Biochemist: The target is a zinc finger/thioredoxin putative domain-containing protein from Bradyrhizobium.

Target sequence: MSFVQIQCTRCKTMFRDRAGRLQDGYSRQCPCCEVVLFFADDAQHPFIKRAMQSARQARREQREAEAIRIAAPAEPRVAPRSRSSSTGRSRVLGRSE

Starting minibinder: SKKKRLKEFKKLIKKLIKKKFSKKELKKMSKKDRRDVRKAKRFFFNLVKNHPKLSVEKVAKSFIKLMSMIISGSYKAFNIIIDKNGNLIHAEAQ

A model of the two together, with the target as the first chain:
Amino acid sequence: MSFVQIQCTRCKTMFRDRAGRLQDGYSRQCPCCEVVLFFADDAQHPFIKRAMQSARQARREQREAEAIRIAAPAEPRVAPRSRSSSTGRSRVLGRSE
Amino acid sequence: SKKKRLKEFKKLIKKLIKKKFSKKELKKMSKKDRRDVRKAKRFFFNLVKNHPKLSVEKVAKSFIKLMSMIISGSYKAFNIIIDKNGNLIHAEAQ
Repeated sequence: MSFVQIQCTRCKTMFRDRAGRLQDGYSRQCPCCEVVLFFADDAQHPFIKRAMQSARQARREQREAEAIRIAAPAEPRVAPRSRSSSTGRSRVLGRSE
Repeated sequence: SKKKRLKEFKKLIKKLIKKKFSKKELKKMSKKDRRDVRKAKRFFFNLVKNHPKLSVEKVAKSFIKLMSMIISGSYKAFNIIIDKNGNLIHAEAQ
């Protein structure tokens, strides 16, 4: 879902990869010059540091957005009869399931 | 297969380590050097598993080169590039 920009440390070309994949231990072949780049949490090269930081931020934002979507009410508050917004009969009598 | 390639890689690096490094050199490795070698080994295991077109022999030789740089103190940060053939072409950092 979420993507981040990566700049190849060898040929400088810009490309994208999934934020979820860019974690410590990952490697990716550059689509232009075909070298394999390594991604480590303690990388010192600024292009790799930037990509790793962007991936961490994108993963945080995705988790936050998912939490909001799951927590969001699907419907307005229901009547005290413990039923959905259609109110009335569907869930009044204890239980469904 | 991934398992066969990884088994070949493990066997080959054991052999190359004995050939390249003396027991005295290995004993002198600092705690940080040992940690860096373990991290490099993990990364190279993943490289062998996930990049099936790379020669296991060339990747193993590249790992030995990196290990030599770690032990000699010429490598300070994990920053490596492997070419499309498995050769180490950049491993030096700040």

Structural biologist: Every structure and binding outcome here is a computed prediction, not an experimental measurement.

Biochemist: What does F43->Q + I82->M do to the binder?

Structural biologist: It is predicted to be strongly deleterious. In the parent, F43 on helix 3 lies against target D24, G25, F38, F39 and A40, while I82 on strand 1 touches target F38 and hydrogen-bonds to V36, backbone to backbone. The mutant has no reliable placement, so neither edit can be singled out.

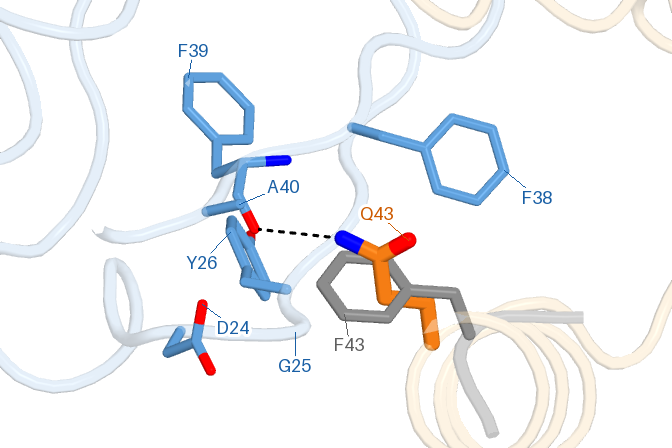
F43->Q near target G25, F38 and A40, with the old side chain gray, the new one orange and target residues blue. Dashes in these pictures mark polar contacts in a single prediction; a bond that most other predictions lack is treated as absent in the text.

Biochemist: And K39->H + H51->F?

Structural biologist: That pair is also predicted to be strongly deleterious, with an uncertain pose. K39 forms salt bridges with target D24 and D42, and H51 hydrogen-bonds to target S27. A mostly uncharged histidine and a nonpolar phenylalanine probably replace them poorly.

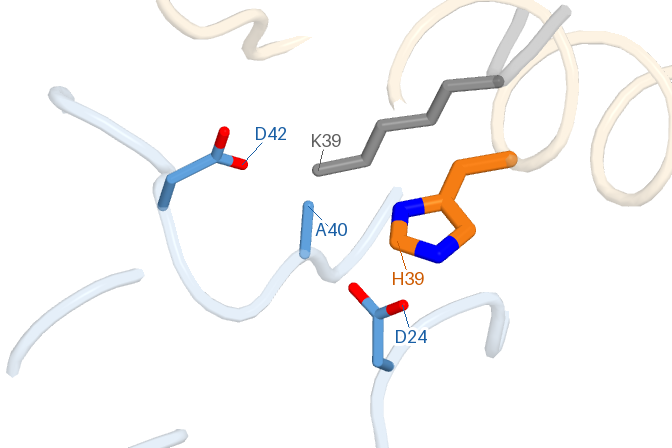
K39->H with target D24, A40 and D42.

Biochemist: What about D36->R, on helix 3?

Structural biologist: It is predicted to be beneficial, and becomes the parent. Neither side chain holds a steady contact with the target, so contacts don't explain the gain.

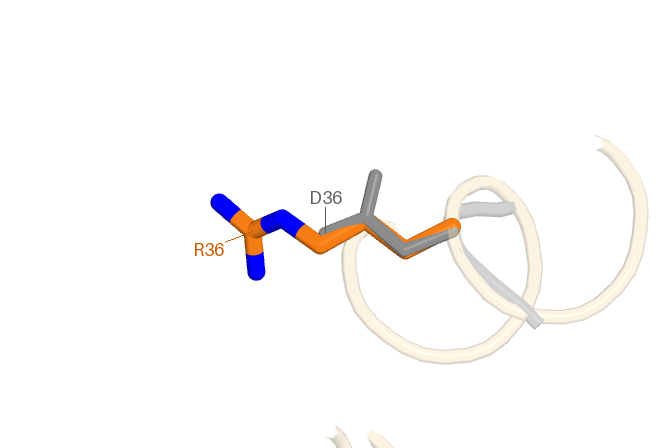
D36->R, with no target residue close enough to draw.

Biochemist: How does the loop edit F78->L fare?

Structural biologist: The predicted effect is strongly deleterious. F78 rests against target F38 and A40, and with leucine the binder's position becomes uncertain. This patch seems to need the broad aromatic ring.

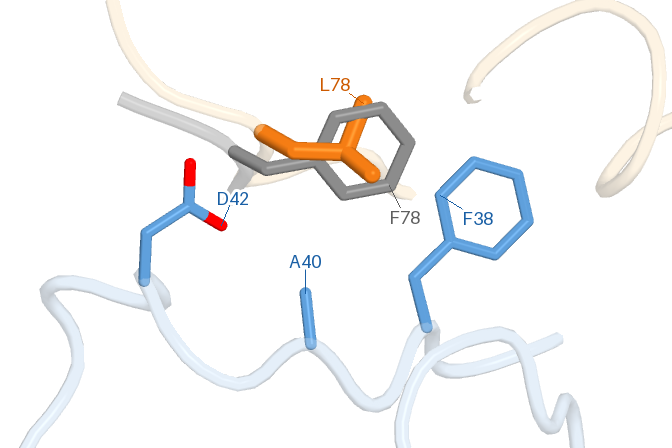
F78->L with target F38, A40 and D42.

Biochemist: What happens with F43->L + I89->E?

Structural biologist: The mutant is predicted to be strongly deleterious. On strand 2, E89 gains a salt bridge with target R10, which isoleucine only grazes. But L43 reaches just target G25 and F38, and binder F78 loses its contacts, which may outweigh the new bridge.

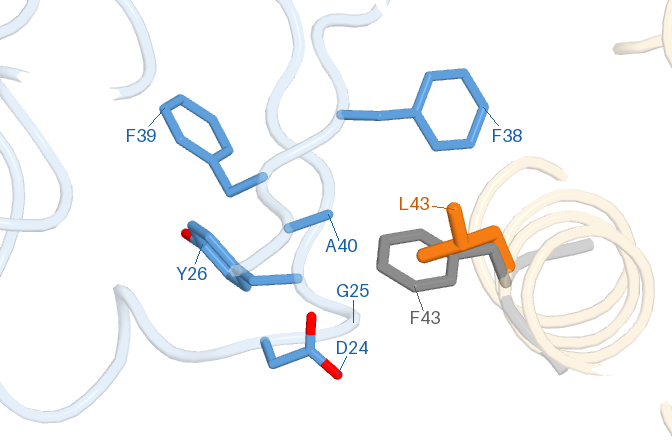
F43->L with target G25, F38 and A40.

Biochemist: And F43->M + A77->G?

Structural biologist: Together they are predicted to be deleterious. M43 keeps only target F38, and G77 hardly reaches target Q44, which alanine touches. Binder N46 loses its hydrogen bond to the target's G25 backbone, and binder F78 comes away too.

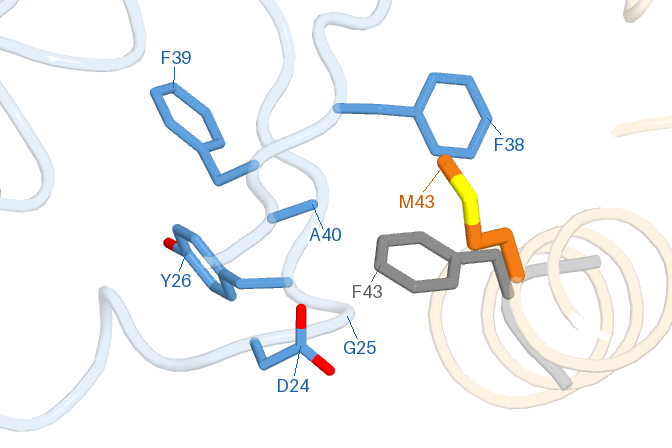
F43->M with target D24, G25 and F38.

Biochemist: What does I89->L do alone?

Structural biologist: It is predicted to be neutral. Leucine sits closer against target R10, with no clear advantage, so the parent keeps isoleucine.

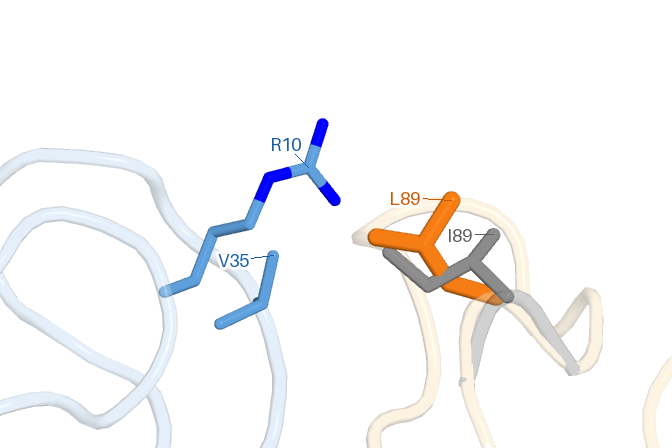
I89->L with target R10 and V35.

Biochemist: How about R42->E + N79->H?

Structural biologist: This is predicted to be strongly deleterious, and the pose is unreliable. R42 pairs with target D24, whereas N79 only brushes target H45. Putting an acid opposite an acid is a plausible cause, though the edits aren't separated.

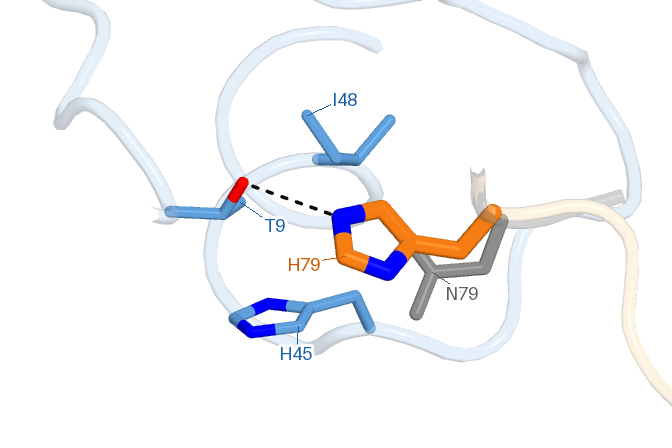
N79->H with target T9, H45 and I48.

Biochemist: And N46->A + I82->E?

Structural biologist: The prediction is strongly deleterious, with no dependable pose. Alanine cannot make N46's side-chain hydrogen bond to target G25, and glutamate brings a charge where I82 meets the hydrophobic target F38. Either could be costly.

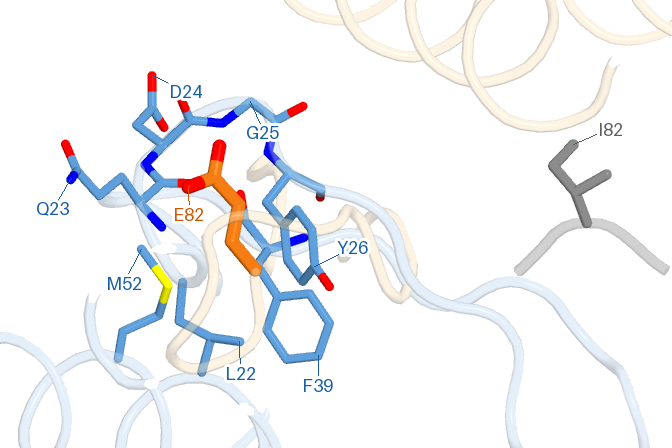
I82->E, overlaid on the parent's pose, with target D24, G25, Y26 and F39.

Biochemist: What comes of I81->M + K84->T?

Structural biologist: They are predicted to be strongly deleterious, leaving the placement in doubt. I81 on strand 1 meets target V35 in the starting design, and K84 forms a salt bridge with target E34. Threonine cannot supply that charge, but methionine may contribute to the loss.

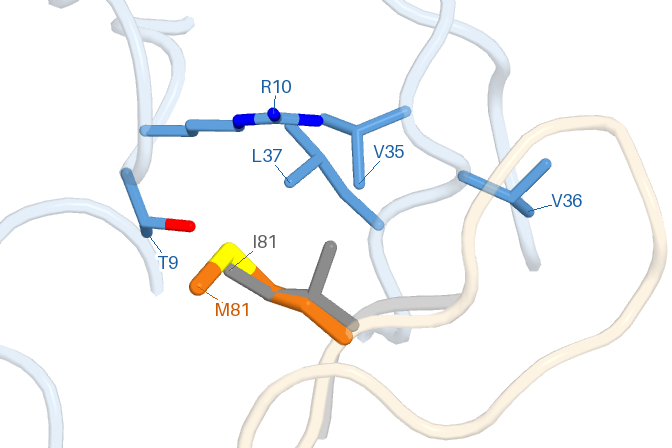
I81->M with target R10, V35, V36 and L37.

Biochemist: What about F43->M by itself?

Structural biologist: It is predicted to be deleterious. Methionine keeps target G25 and F38 but loses D24, F39 and A40, and binder N46's hydrogen bond goes. A flexible chain apparently covers this surface less well than a flat ring.

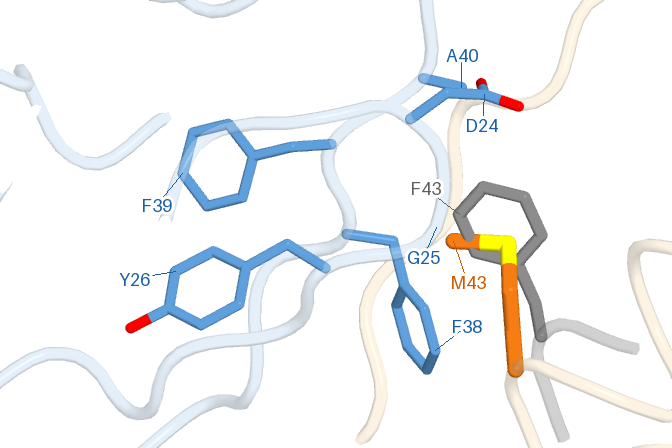
F43->M with target G25, F38, F39 and A40.

Biochemist: And F43->M + A77->L?

Structural biologist: That combination is predicted to be deleterious too. M43 touches only target F38, and L77 trades target Q44 for a glancing contact with D42. Binder F78 shifts from target F38 and A40 to Q44, and binder N46's bond is lost again.

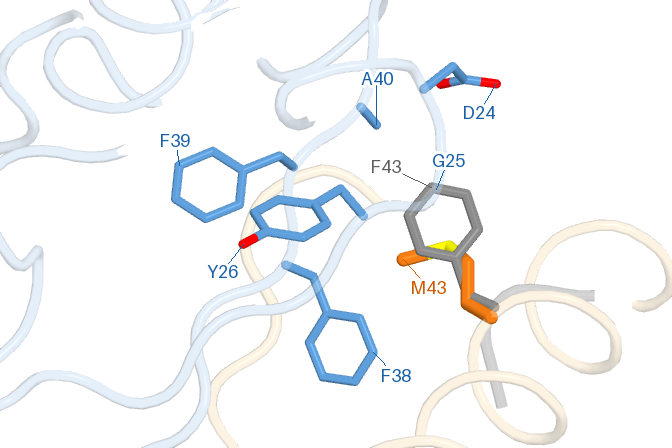
F43->M with target Y26, F38 and A40.

Biochemist: How does F78->I + K84->D fare?

Structural biologist: It is predicted to be strongly deleterious, with no trustworthy pose. The ring against target F38 and A40 is gone, and an acid replaces the lysine that pairs with target E34. Both plausibly hurt.

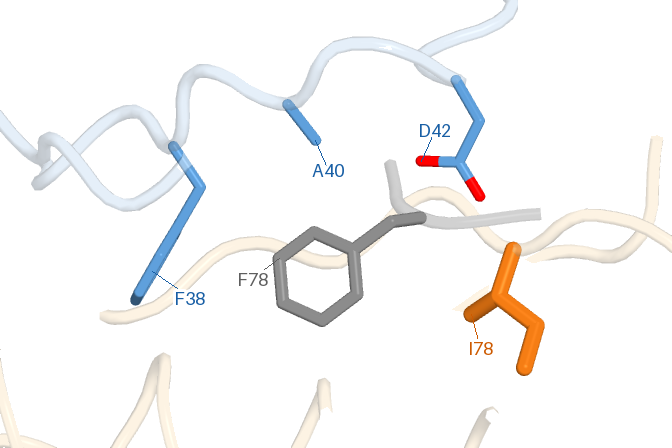
F78->I, overlaid on the parent's pose, with target F38, A40 and D42.

Biochemist: What about N79->D + I89->L?

Structural biologist: This mutant is predicted to be beneficial, and both edits carry forward. Where asparagine only skims target H45, D79 nestles against target A43 and Q44 and hydrogen-bonds to the backbone of Q44 and H45. A carboxylate is well suited to accepting bonds from backbone amides. L89 just grazes target R10 and is predicted to be neutral alone, so D79 probably supplies the gain.

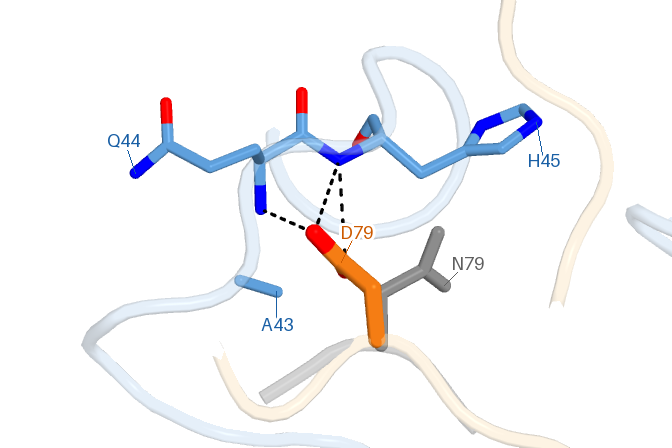
N79->D with target A43, Q44 and H45.

Biochemist: And I80->M + I82->L, on strand 1?

Structural biologist: The pair is predicted to be beneficial, giving a new parent. Both positions still touch target F38, and L82 keeps the backbone bond to target V36 while also leaning against that residue. Binder L47 and H51 lose their contact with V36. The hydrophobic fit may be better, but neither edit can claim the credit alone.

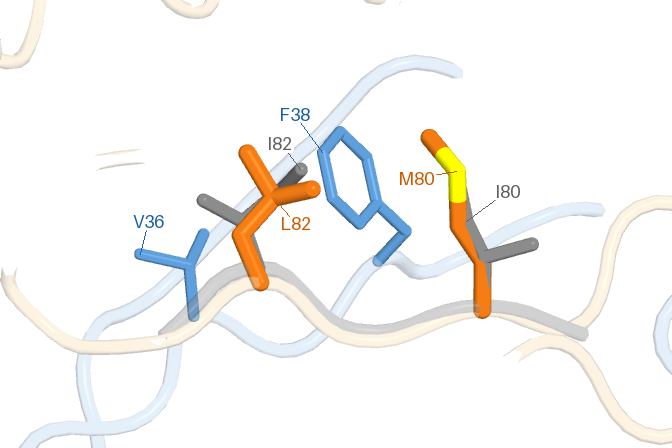
I80->M + I82->L with target V36 and F38.

Biochemist: What does F43->M + F78->L do?

Structural biologist: It is predicted to be strongly deleterious. M43 loses target D24 and F39, L78 leaves target F38 and A40 for Q44, and binder N46 loses its hydrogen bond. Binder F44 now touches target F38, apparently without making up for the missing rings.

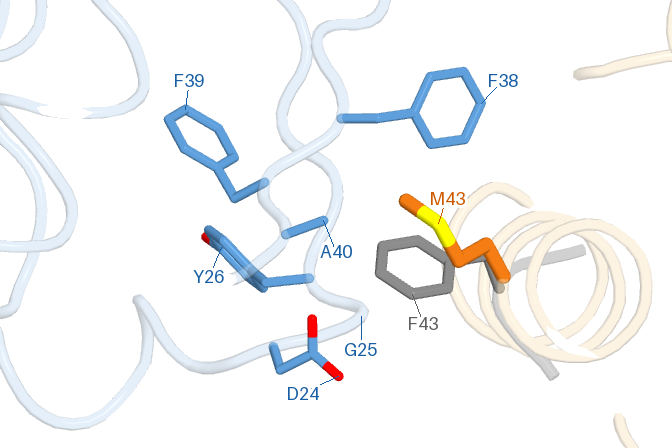
F43->M with target D24, F38, F39 and A40.

Biochemist: And D79->V + Q94->H?

Structural biologist: The predicted outcome is strongly deleterious. V79 touches target H45, but its side chain cannot make aspartate's hydrogen bonds. That seems the likelier cause, since Q94 has only a marginal contact with target Q44 for histidine to lose.

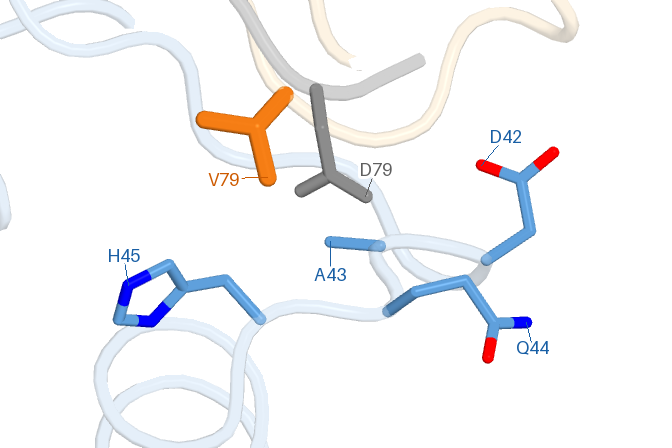
D79->V with target A43, Q44 and H45.

Biochemist: How about F43->M + A77->S?

Structural biologist: It is predicted to be deleterious. M43 again holds only target G25 and F38, S77 merely skims target D42 and Q44, and binder F78 loses target F38. Methionine's poorer coverage could account for much of this.

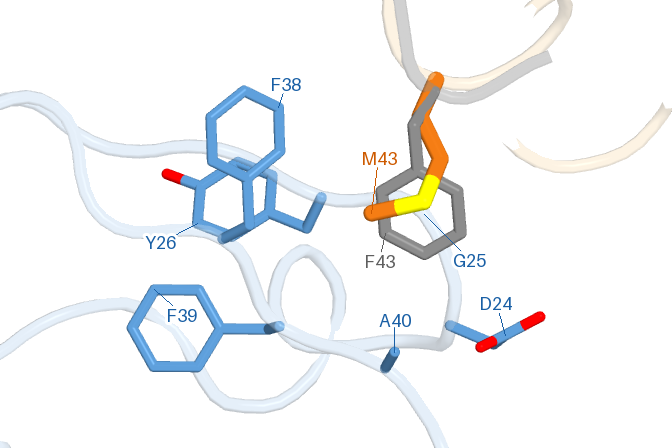
F43->M with target G25, Y26 and F38.

Biochemist: And F78->L + M80->I?

Structural biologist: These edits are predicted to be deleterious, so the parent stays. I80 touches target F38 as methionine does, but L78 loses F38 and scarcely reaches target A40, again suggesting that the ring matters.

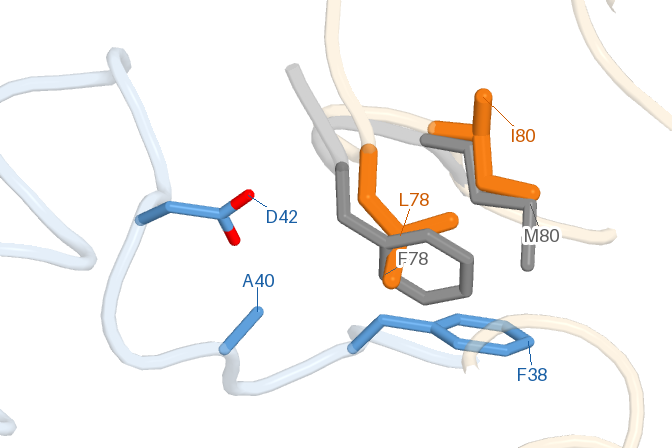
F78->L + M80->I with target F38, A40 and D42.

Biochemist: Which design is best overall?

Structural biologist: The one carrying D36->R + N79->D + I80->M + I82->L + I89->L. It is predicted to bind far better than the start, with a confidently modelled interface.

Final sequence: SKKKRLKEFKKLIKKLIKKKFSKKELKKMSKKDRRRVRKAKRFFFNLVKNHPKLSVEKVAKSFIKLMSMIISGSYKAFDMILDKNGNLLHAEAQ

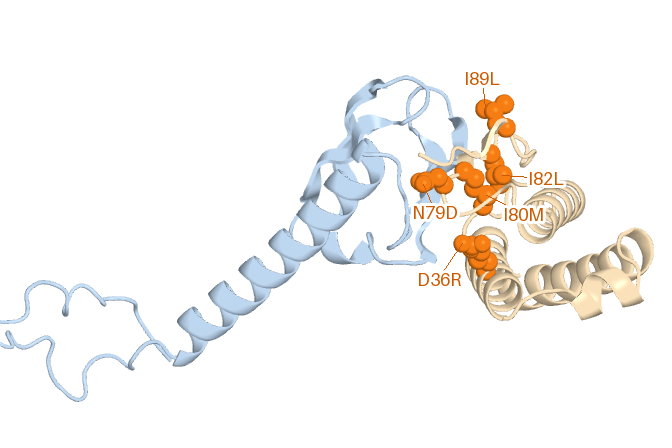
The final complex, with the target pale blue, the binder pale orange and side chains that differ from the start as orange spheres.

Biochemist: So what does this target want from a binder?

Structural biologist: The predictions favor hydrophobic cover around target F38: phenylalanines at binder positions 43 and 78, supported by L47, M80 and L82, with L82's backbone bonded to target V36. They also favor aspartate at binder position 79, where it can bond to the backbone of target Q44 and H45.

Around that core, the best design keeps positive side chains facing target acids: K39 with D24 and D42, R42 with D24, and K84 with E34. Binder N46 and H51 hydrogen-bond to target G25 and S27. These residues are only changed alongside others, so their individual worth is less certain. Binder position 89 accepts isoleucine or leucine, and arginine is favored at binder position 36 for reasons the contacts don't reveal.

The predictions argue against replacing either phenylalanine with the non-aromatic side chains tried and, more tentatively, against putting acids opposite target acids, adding a charge at binder position 82, or giving up the hydrogen bonds of binder D79.